The starting design is a 78-residue helical minibinder set against a surface made mostly of loops on its target, a dienelactone hydrolase from Actinomycetota.

Starting design: MSDDFFDQKSFADLLASQANYSDKELEELKKAGDDADKLIEIGEKIKKKYGDEDEAFEDLLSLILFRVNQIRKKEKKK

Target: MSAAKGLVLFPGAGSSADHSSLIALEEAMQPLPVARVDFPYRRAGKRAPDRAPVLLQCVREEVQAFAKASGVRTSSLVIGGRSMGGRMCSMAVAGDTGLAKKGEPPLFGDPLKVCGLVLISYPLHPPAHPEKLRIAHLSRISVPVLFVHGTNDPFGTPAELKKHVKKIPSEVSMHFIEKGRHDLKGKDAEIAEVVREWCRSLR

Computed backbone of the complex, before any changes:
């Protein structure tokens, strides 16, 4: 494991790069460079998200652009984000080349090479549909992963998350925030400290 | 029921994090409070306007349904 040389952060579906938890993360990580990235629909002033292929392309392009601007390889970057943003990063890291339907391009593309993945409030399943698990790509994630998750998150309980992250072949770290909900309101400092310490532990 | 606790304040906070809708729709959902029938009505309007094919809209609609189910379970226990 090499030391992380930068961090790229993506927001949740209804949020933006200016979410307080992402700003707090950028501040806590100094002097490590951090990019906070808005998806195309948000840059256009829309609240309805783009579809997954557009979001995934944004992740790939922005991670590559930040690596180039920082003079490093993408394999020296940690990427991640909140909710949908983190999940898109996890799908880009997993990739799906060779799994696409005949005649269609792969949805996730080639695996994006990074040194770590940070998933804040990973949306394991829709709240009312716990059977609709978002886990199919987890077995293809080959980099260290940090989950930061509230114990009162209706998108997945600690027990559910612990069960399914076992599919991840690489090292998984989990930090549960007691009584935290999906938004983790009021937990910016705790999130930032946990992520900072975890990034420092990457070798 | 899971270990998650989900009251009106928690619902309102999570709605703000799921902004797949206009500020008007957010205010309608907040104003509905614990009126399960009204929440369903608003959810169906959102579904017709934006669809539910995208996971982000699926999550919003599922969060609304989750809250409706909580309200109706509480009513049945009385």
């Amino acid at each position: 494991m090499s030391a992380a040389k930068g961090l790229v952060l993506f927001p949740g579906a209804g949020s933006s790069a200016d979410h307080s938890s992402l700003i707090a993360l950028e501040e806590a990580m100094q002097p490590l460079p951090v990019a906070r990235v808005d998806f195309p629909y948000r840059r256009a002033g829309k609240r309805a998200p783009d579809r997954a292929p557009v979001l995934l392309q944004c992740v790939r392009e922005e991670v590559q652009a930040f690596a180039k601007a920082s003079g490093v390889r993408t394999s020296s970057l940690v990427i991640g984000g909140r909710s949908m943003g983190g999940r898109m990063c996890s799908m880009a890291v997993a990739g799906d080349t060779g799994l696409a339907k005949k005649g269609e391009p792969p949805l996730f593309g080639d695996p994006l090479k990074v040194c770590g993945l940070v998933l804040i409030s990973y949306p394991l399943h829709p709240p009312a549909h716990p059977e609709k698990l978002r886990i199919a790509h987890l077995s293809r994630i080959s980099v260290p992963v940090l989950f930061v998750h509230g114990t009162n998150d209706p998108f997945g309980t600690p027990a559910e998350l612990k069960k399914h992250v076992k599919k991840i072949p690489s090292e998984v770290s989990m930090h549960f925030i007691e009584k935290g909900r999906h938004d983790l309101k009021g937990k910016d400092a705790e999130i930032a400290e946990v992520v900072r310490e975890w990034c420092r532990s990457l070798r | 029921m899971s270990d998650d606790f989900f009251d009106q304040k928690s619902f309102a906070d999570l709605l703000a994090s799921q902004a797949n809708y206009s500020d008007k729709e957010l205010e309608e959902l907040k104003k509905a409070g614990d009126d399960a029938d009204k929440l369903i009505e608003i959810g169906e309007k959102i579904k017709k306007k934006y669809g539910d094919e995208d996971e982000a809209f699926e999550d919003l609609l599922s969060l609304i349904l989750f809250r409706v189910n909580q309200i109706r379970k509480k009513e049945k226990k009385k």

Every structure and every effect on binding described here is predicted by computation, not measured.

Binder helix 4 runs along the target's P126–H129 loop, while its E55, E58 and D59 pair with the target's R87, K132 and R134. Helix 1 and the loop before it meet target residues N152, P154 and the R181–K185 stretch. Binder residues A19, N20, A56 and F57 gather around the target's R47–P49 loop. This is the first working design, the one a candidate must beat to replace it.

Following F5Q, the binder is predicted to hold the target about as tightly as the working design. In the binder's opening loop, phenylalanine and glutamine both rest against the target's N152, so this contact does not appear to need a ring. F5 stays.

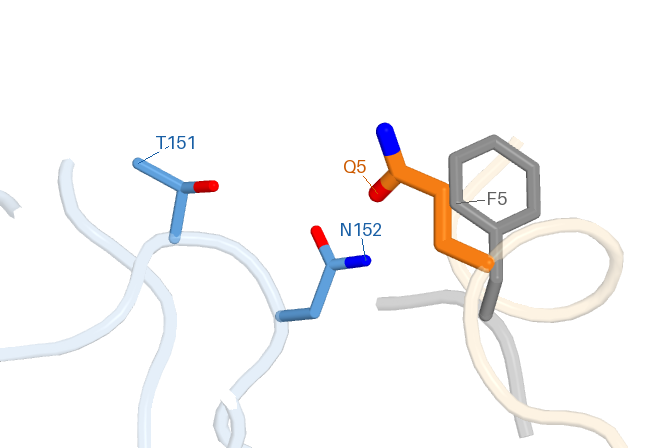
F5Q beside target T151 and N152, with the old side chain in gray, the new one in orange and target residues in blue. Dashes in these pictures mark polar contacts in a single prediction; the text follows the consensus of the predictions, so the two can differ.

The modelled interface with D13E is likely on a par with that of the working design. In helix 1, D13 forms salt bridges with the target's R181 and K185 but lies near its acidic D183. The longer glutamate keeps only the K185 bridge, and losing an attraction along with a repulsion may even out. D13 stays.

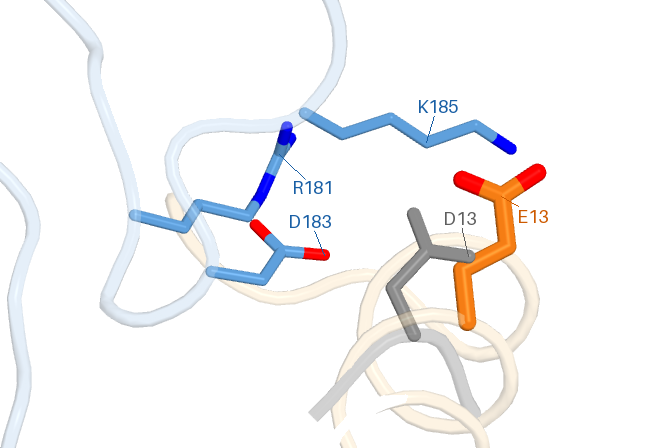
D13E with target R181, D183 and K185.

The binder with S62R is expected to bind less avidly than the working design. In helix 4, S62 sits against the target's P126 and hydrogen bonds to H129 and the backbone of A128. The arginine candidate cannot be placed reliably on the target, so its contacts offer no explanation. It is set aside.

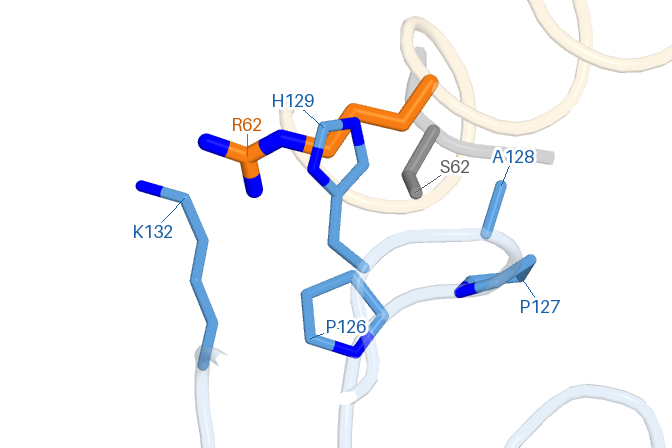
S62R with target P126–H129 and K132.

Predicted binding after F5L is, tentatively, unchanged. Leucine takes over the contact with the target's N152, again suggesting a tolerant position. Binder D13 loses its salt bridge to target R181 at no evident cost, and the working design remains as it is.

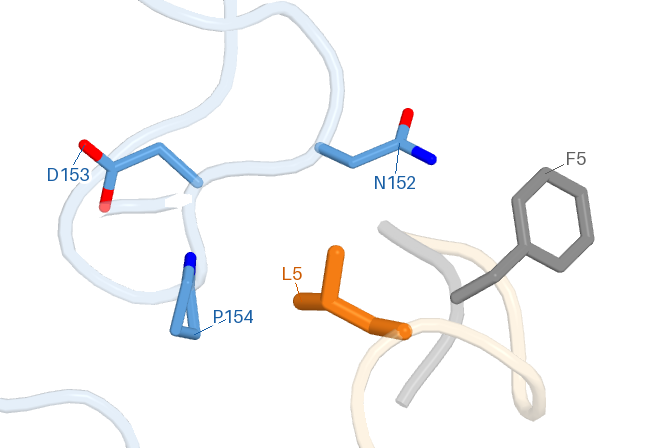
F5L beside target N152, D153 and P154.

Following L14K, the binder is predicted to bind less tightly. L14, in helix 1, lies against the target's P154, H182 and D183, whereas the lysine candidate has no dependable bound structure. A positive charge may be unwelcome between the target's R181 and K185, though no modelled contact confirms this. The mutation is dropped.

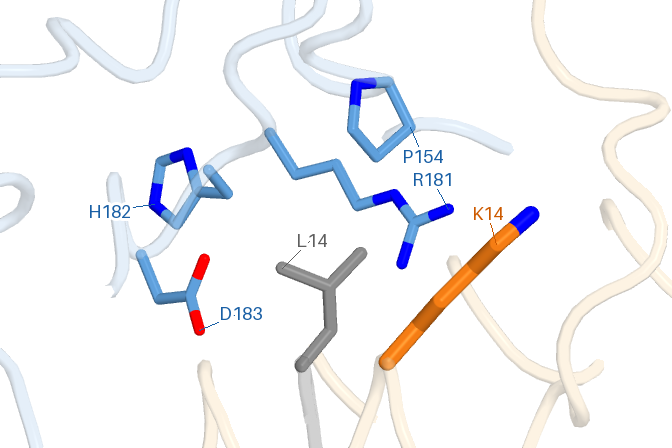
L14K with target P154 and R181–D183.

With A19Q, the computed interface probably matches that of the working design. This binder loop alanine touches the target's R47, while glutamine only grazes its A13 and G14. The bridge from binder D13 to target R181 also goes. The longer side chain seems to find no useful partner, and A19 stays.

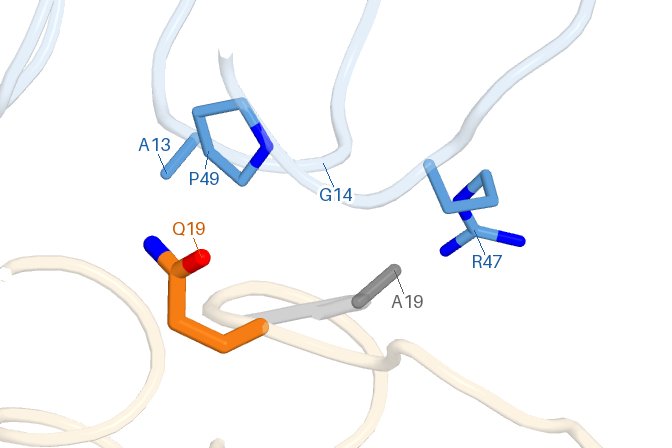
A19Q among target A13, G14, R47 and P49.

The binder with D54N should, by prediction, bind far more avidly than the working design. In the loop before helix 4, D54 only brushes the target's P49 and R51. Asparagine hydrogen bonds to the backbone of P49, plausibly because its amide can donate to a carbonyl oxygen, which a charged aspartate cannot. Binder E58 no longer rests on target P126. This candidate becomes the working design.

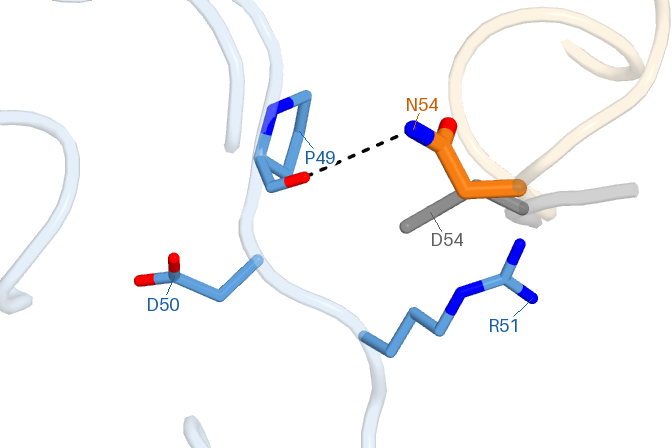
D54N beside target P49, D50 and R51.

Computed binding after S10W/Y21F/S22W/S62I is, provisionally, much reduced. Beforehand, binder S10 hydrogen bonds to target R181, and the binder's loop residues Y21 and S22 lean on target A48 and skim R47, respectively. Binder S62 makes its hydrogen bonds to target A128 and H129. The candidate yields no trustworthy complex. Replacing small polar serines with bulky hydrophobic groups may crowd the interface, but no single mutation can be blamed, and none is kept.

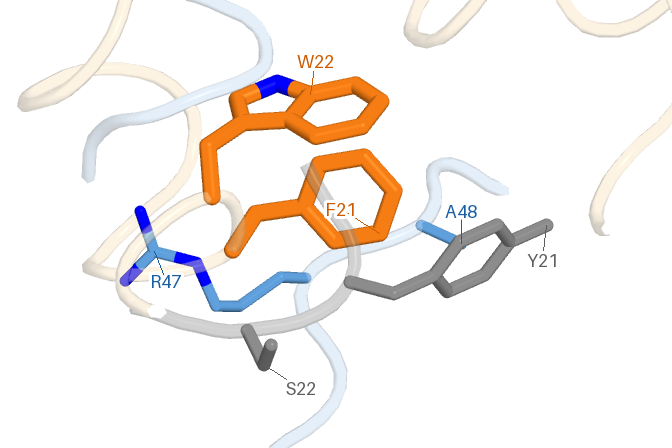
Y21F and S22W laid onto the earlier design's pose, near target R47 and A48.

Following L65E, the binder is expected to bind about as tightly as the working design. Glutamate preserves this helix 4 position's contact with the target's A128 and adds a hydrogen bond to H129. Binder S62 loses its own bond to that histidine, so the exchange may bring no net gain. The candidate is not adopted.

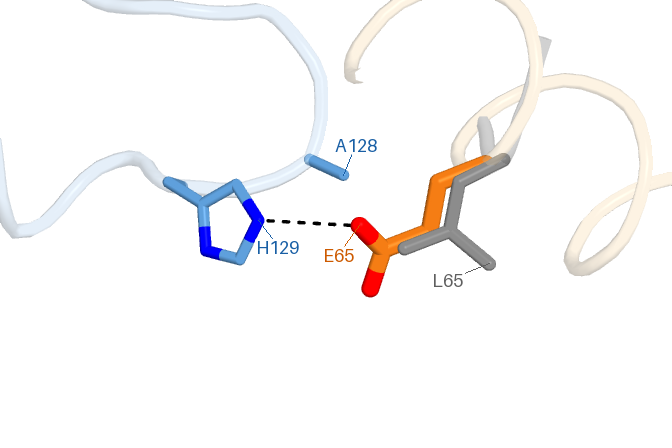
L65E beside target A128 and H129.

The predicted interface for F6Y/N20I/Y21I/L65E is likely better than that of the working design. Binder F6 has no stable contact in that design, whereas tyrosine lies against the target's P154 and R181 and hydrogen bonds to the N152 backbone. Binder N20 scarcely reaches target R47, but isoleucine settles on the nonpolar A13 and P49. Binder position 21 trades contact with target A48 for a backbone hydrogen bond to R47, and E65 again replaces S62 as the partner of target H129. Since L65E alone is neutral, the gain probably involves the other mutations, whose shares cannot be separated. All four are carried forward.

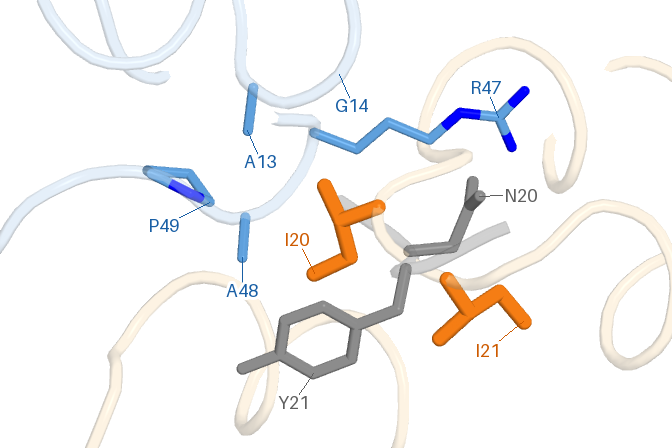
N20I and Y21I with target A13, G14 and R47–P49.

The binder with L14E is predicted to bind more avidly than the working design. Like leucine, glutamate lies along the target's H182 and D183, but it also hydrogen bonds to the backbone of both, which appears to outweigh the nearby negative charge of D183. Lysine cannot accept such bonds, which fits its earlier result. Nearby, binder F5 gains contact with target P154 and a backbone hydrogen bond to R181, and binder D13 settles against target K185, while binder Y6 loses its bond to target N152. L14E joins the working design.

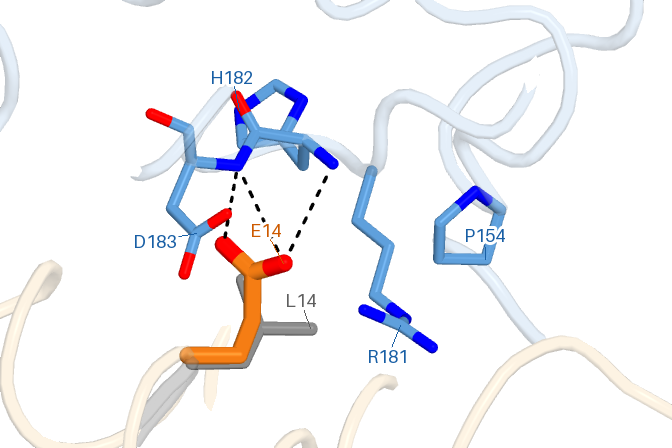
L14E with target P154 and R181–D183.

Modelled binding after S10Y/S17R/D23E/A56Y appears sharply reduced. In helix 1, Y10 keeps the serine's contact with target R181, and R17 brushes more of the target than S17 without engaging it. In helix 2, D23E gives up a salt bridge to target R47. In helix 4, Y56 touches target A13 as well as P49. Binder E14 loses both backbone hydrogen bonds, and D13 its close fit against target K185. The lost polar contacts may explain the drop, though the responsible mutation is not isolated. The candidate is discarded.

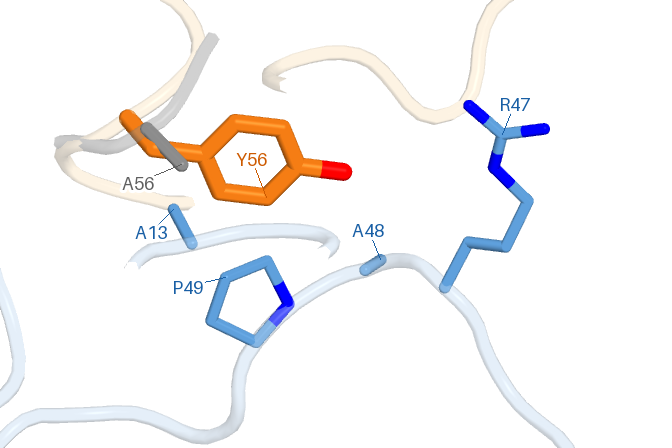
A56Y with target A13 and R47–P49.

Following D23E/E53Y/A56F/S62Y, the binder is expected to bind less tightly. E23 again lacks the bridge to target R47, and the previously unengaged binder loop position 53 only grazes target R51. F56 reaches beyond target P49 to L55 and M84. Y62 spreads over target P126, P127 and H129 and hydrogen bonds to K132 instead of the A128 backbone, while binder E58 loses its bridge to that lysine. The added bulk seemingly fails to repay the lost salt bridges, and the working design stands.

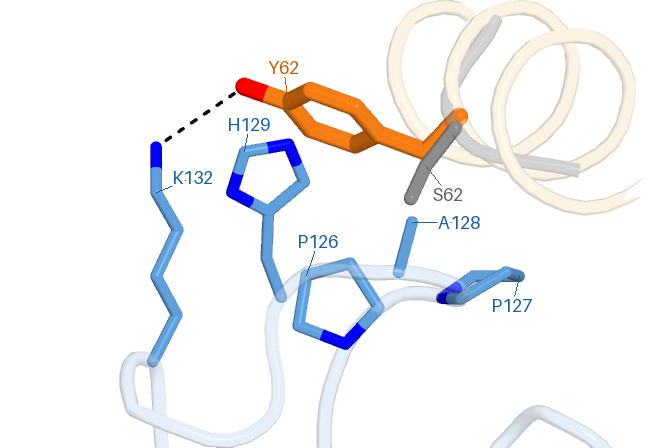
S62Y with target P126–H129 and K132.

The computed interface for Y6F/S17P/Q18F/L26K is likely far worse than that of the working design. Without its hydroxyl, binder residue 6 leaves target P154 and hardly meets R181. Binder S17 and Q18 make only glancing contacts around target A13, which dwindle with proline and vanish with phenylalanine. Position 26, in helix 2, has no steady contact either way. Binder F5 loses its hold on target N152 and R181, and D13 fits less closely against target K185, although binder S10 and F66 gain contacts. Proline may also distort helix 1, but these causes cannot be told apart. None of the mutations is kept.

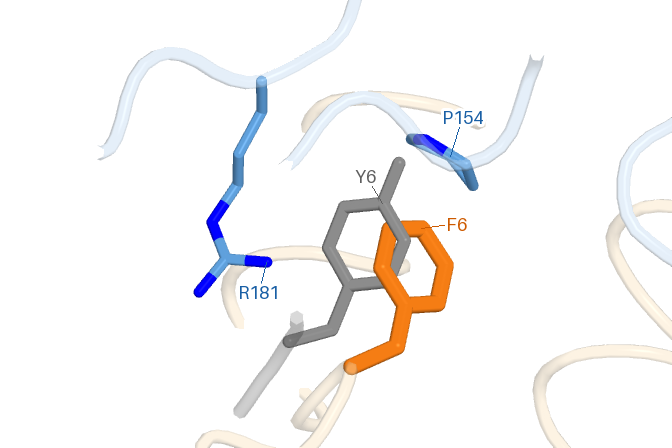
Y6F beside target P154 and R181.

The binder with S62R, now made in the current working design, is predicted to bind about as avidly as that design. Arginine gives up the serine's bond to the target's A128 backbone but lies across P127 and H129 as well as P126, and binder E53 gains a salt bridge to target R51. The earlier penalty thus seems to depend on the surrounding sequence, perhaps because the binder now has other anchors. S62 stays.

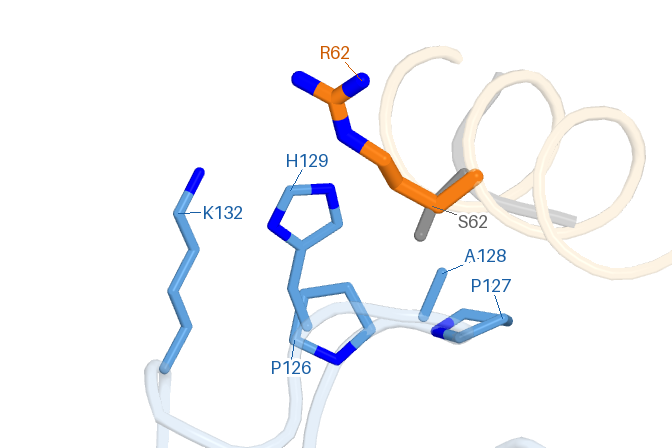
S62R beside target P126–H129 and K132.

Predicted binding after D59M is, tentatively, unchanged. In helix 4, D59 forms a salt bridge with the target's R134 and touches F155. Methionine instead nestles among target H125, P126, R134 and F155, while binder E58 picks up the R134 bridge, which may compensate. Farther off, binder D4 and S10 gain hydrogen bonds and A19 leaves target G14. D59 stays.

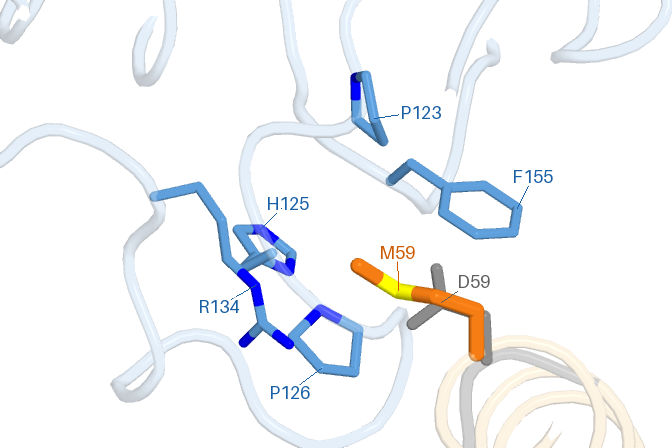
D59M among target P123, H125, P126, R134 and F155.

The best design overall carries F6Y/L14E/N20I/Y21I/D54N/L65E. Its interface is modelled with confidence, and its predicted binding is far better than that of the starting design.

Final design: MSDDFYDQKSFADELASQAIISDKELEELKKAGDDADKLIEIGEKIKKKYGDENEAFEDLLSLIEFRVNQIRKKEKKK

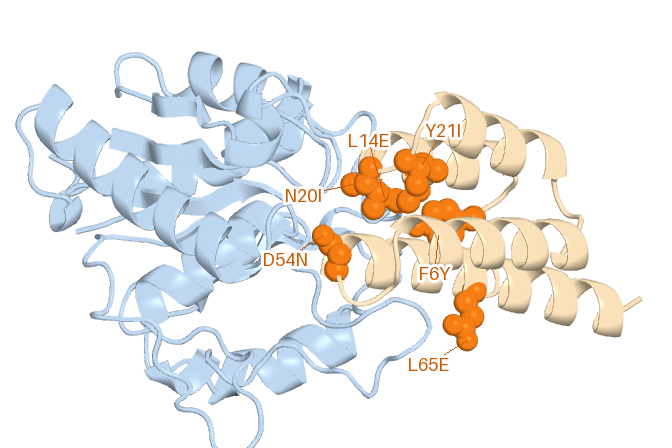
The whole final complex, with the target in pale blue, the binder in pale orange and side chains that differ from the start as orange spheres.

Against this target, the predictions most clearly favor polar side chains that pair with loop backbone: asparagine at binder position 54 for target P49, and glutamate at 14 for target H182 and D183. With support only as a group, they also favor tyrosine at 6 against target P154 and R181, and isoleucines at 20 and 21 beside the target's R47–P49 loop. Binder acids at 13, 23, 55, 58 and 59 meet the target's K185, R47, R87, K132 and R134, while the nonpolar A56, F57, L63 and F66 cover target alanine and proline residues, though several of these positions are never varied.

The binder tolerates glutamine or leucine at 5, glutamate at 13, glutamine at 19, methionine at 59, and either leucine or glutamate at 65. Serine is the safer choice at 62, where arginine is neutral in one setting and harmful in another. The predictions disfavor lysine at 14, along with combinations that put bulky residues at small interface positions such as 10, 56 and 62, lengthen D23, or remove the Y6 hydroxyl while placing proline in helix 1.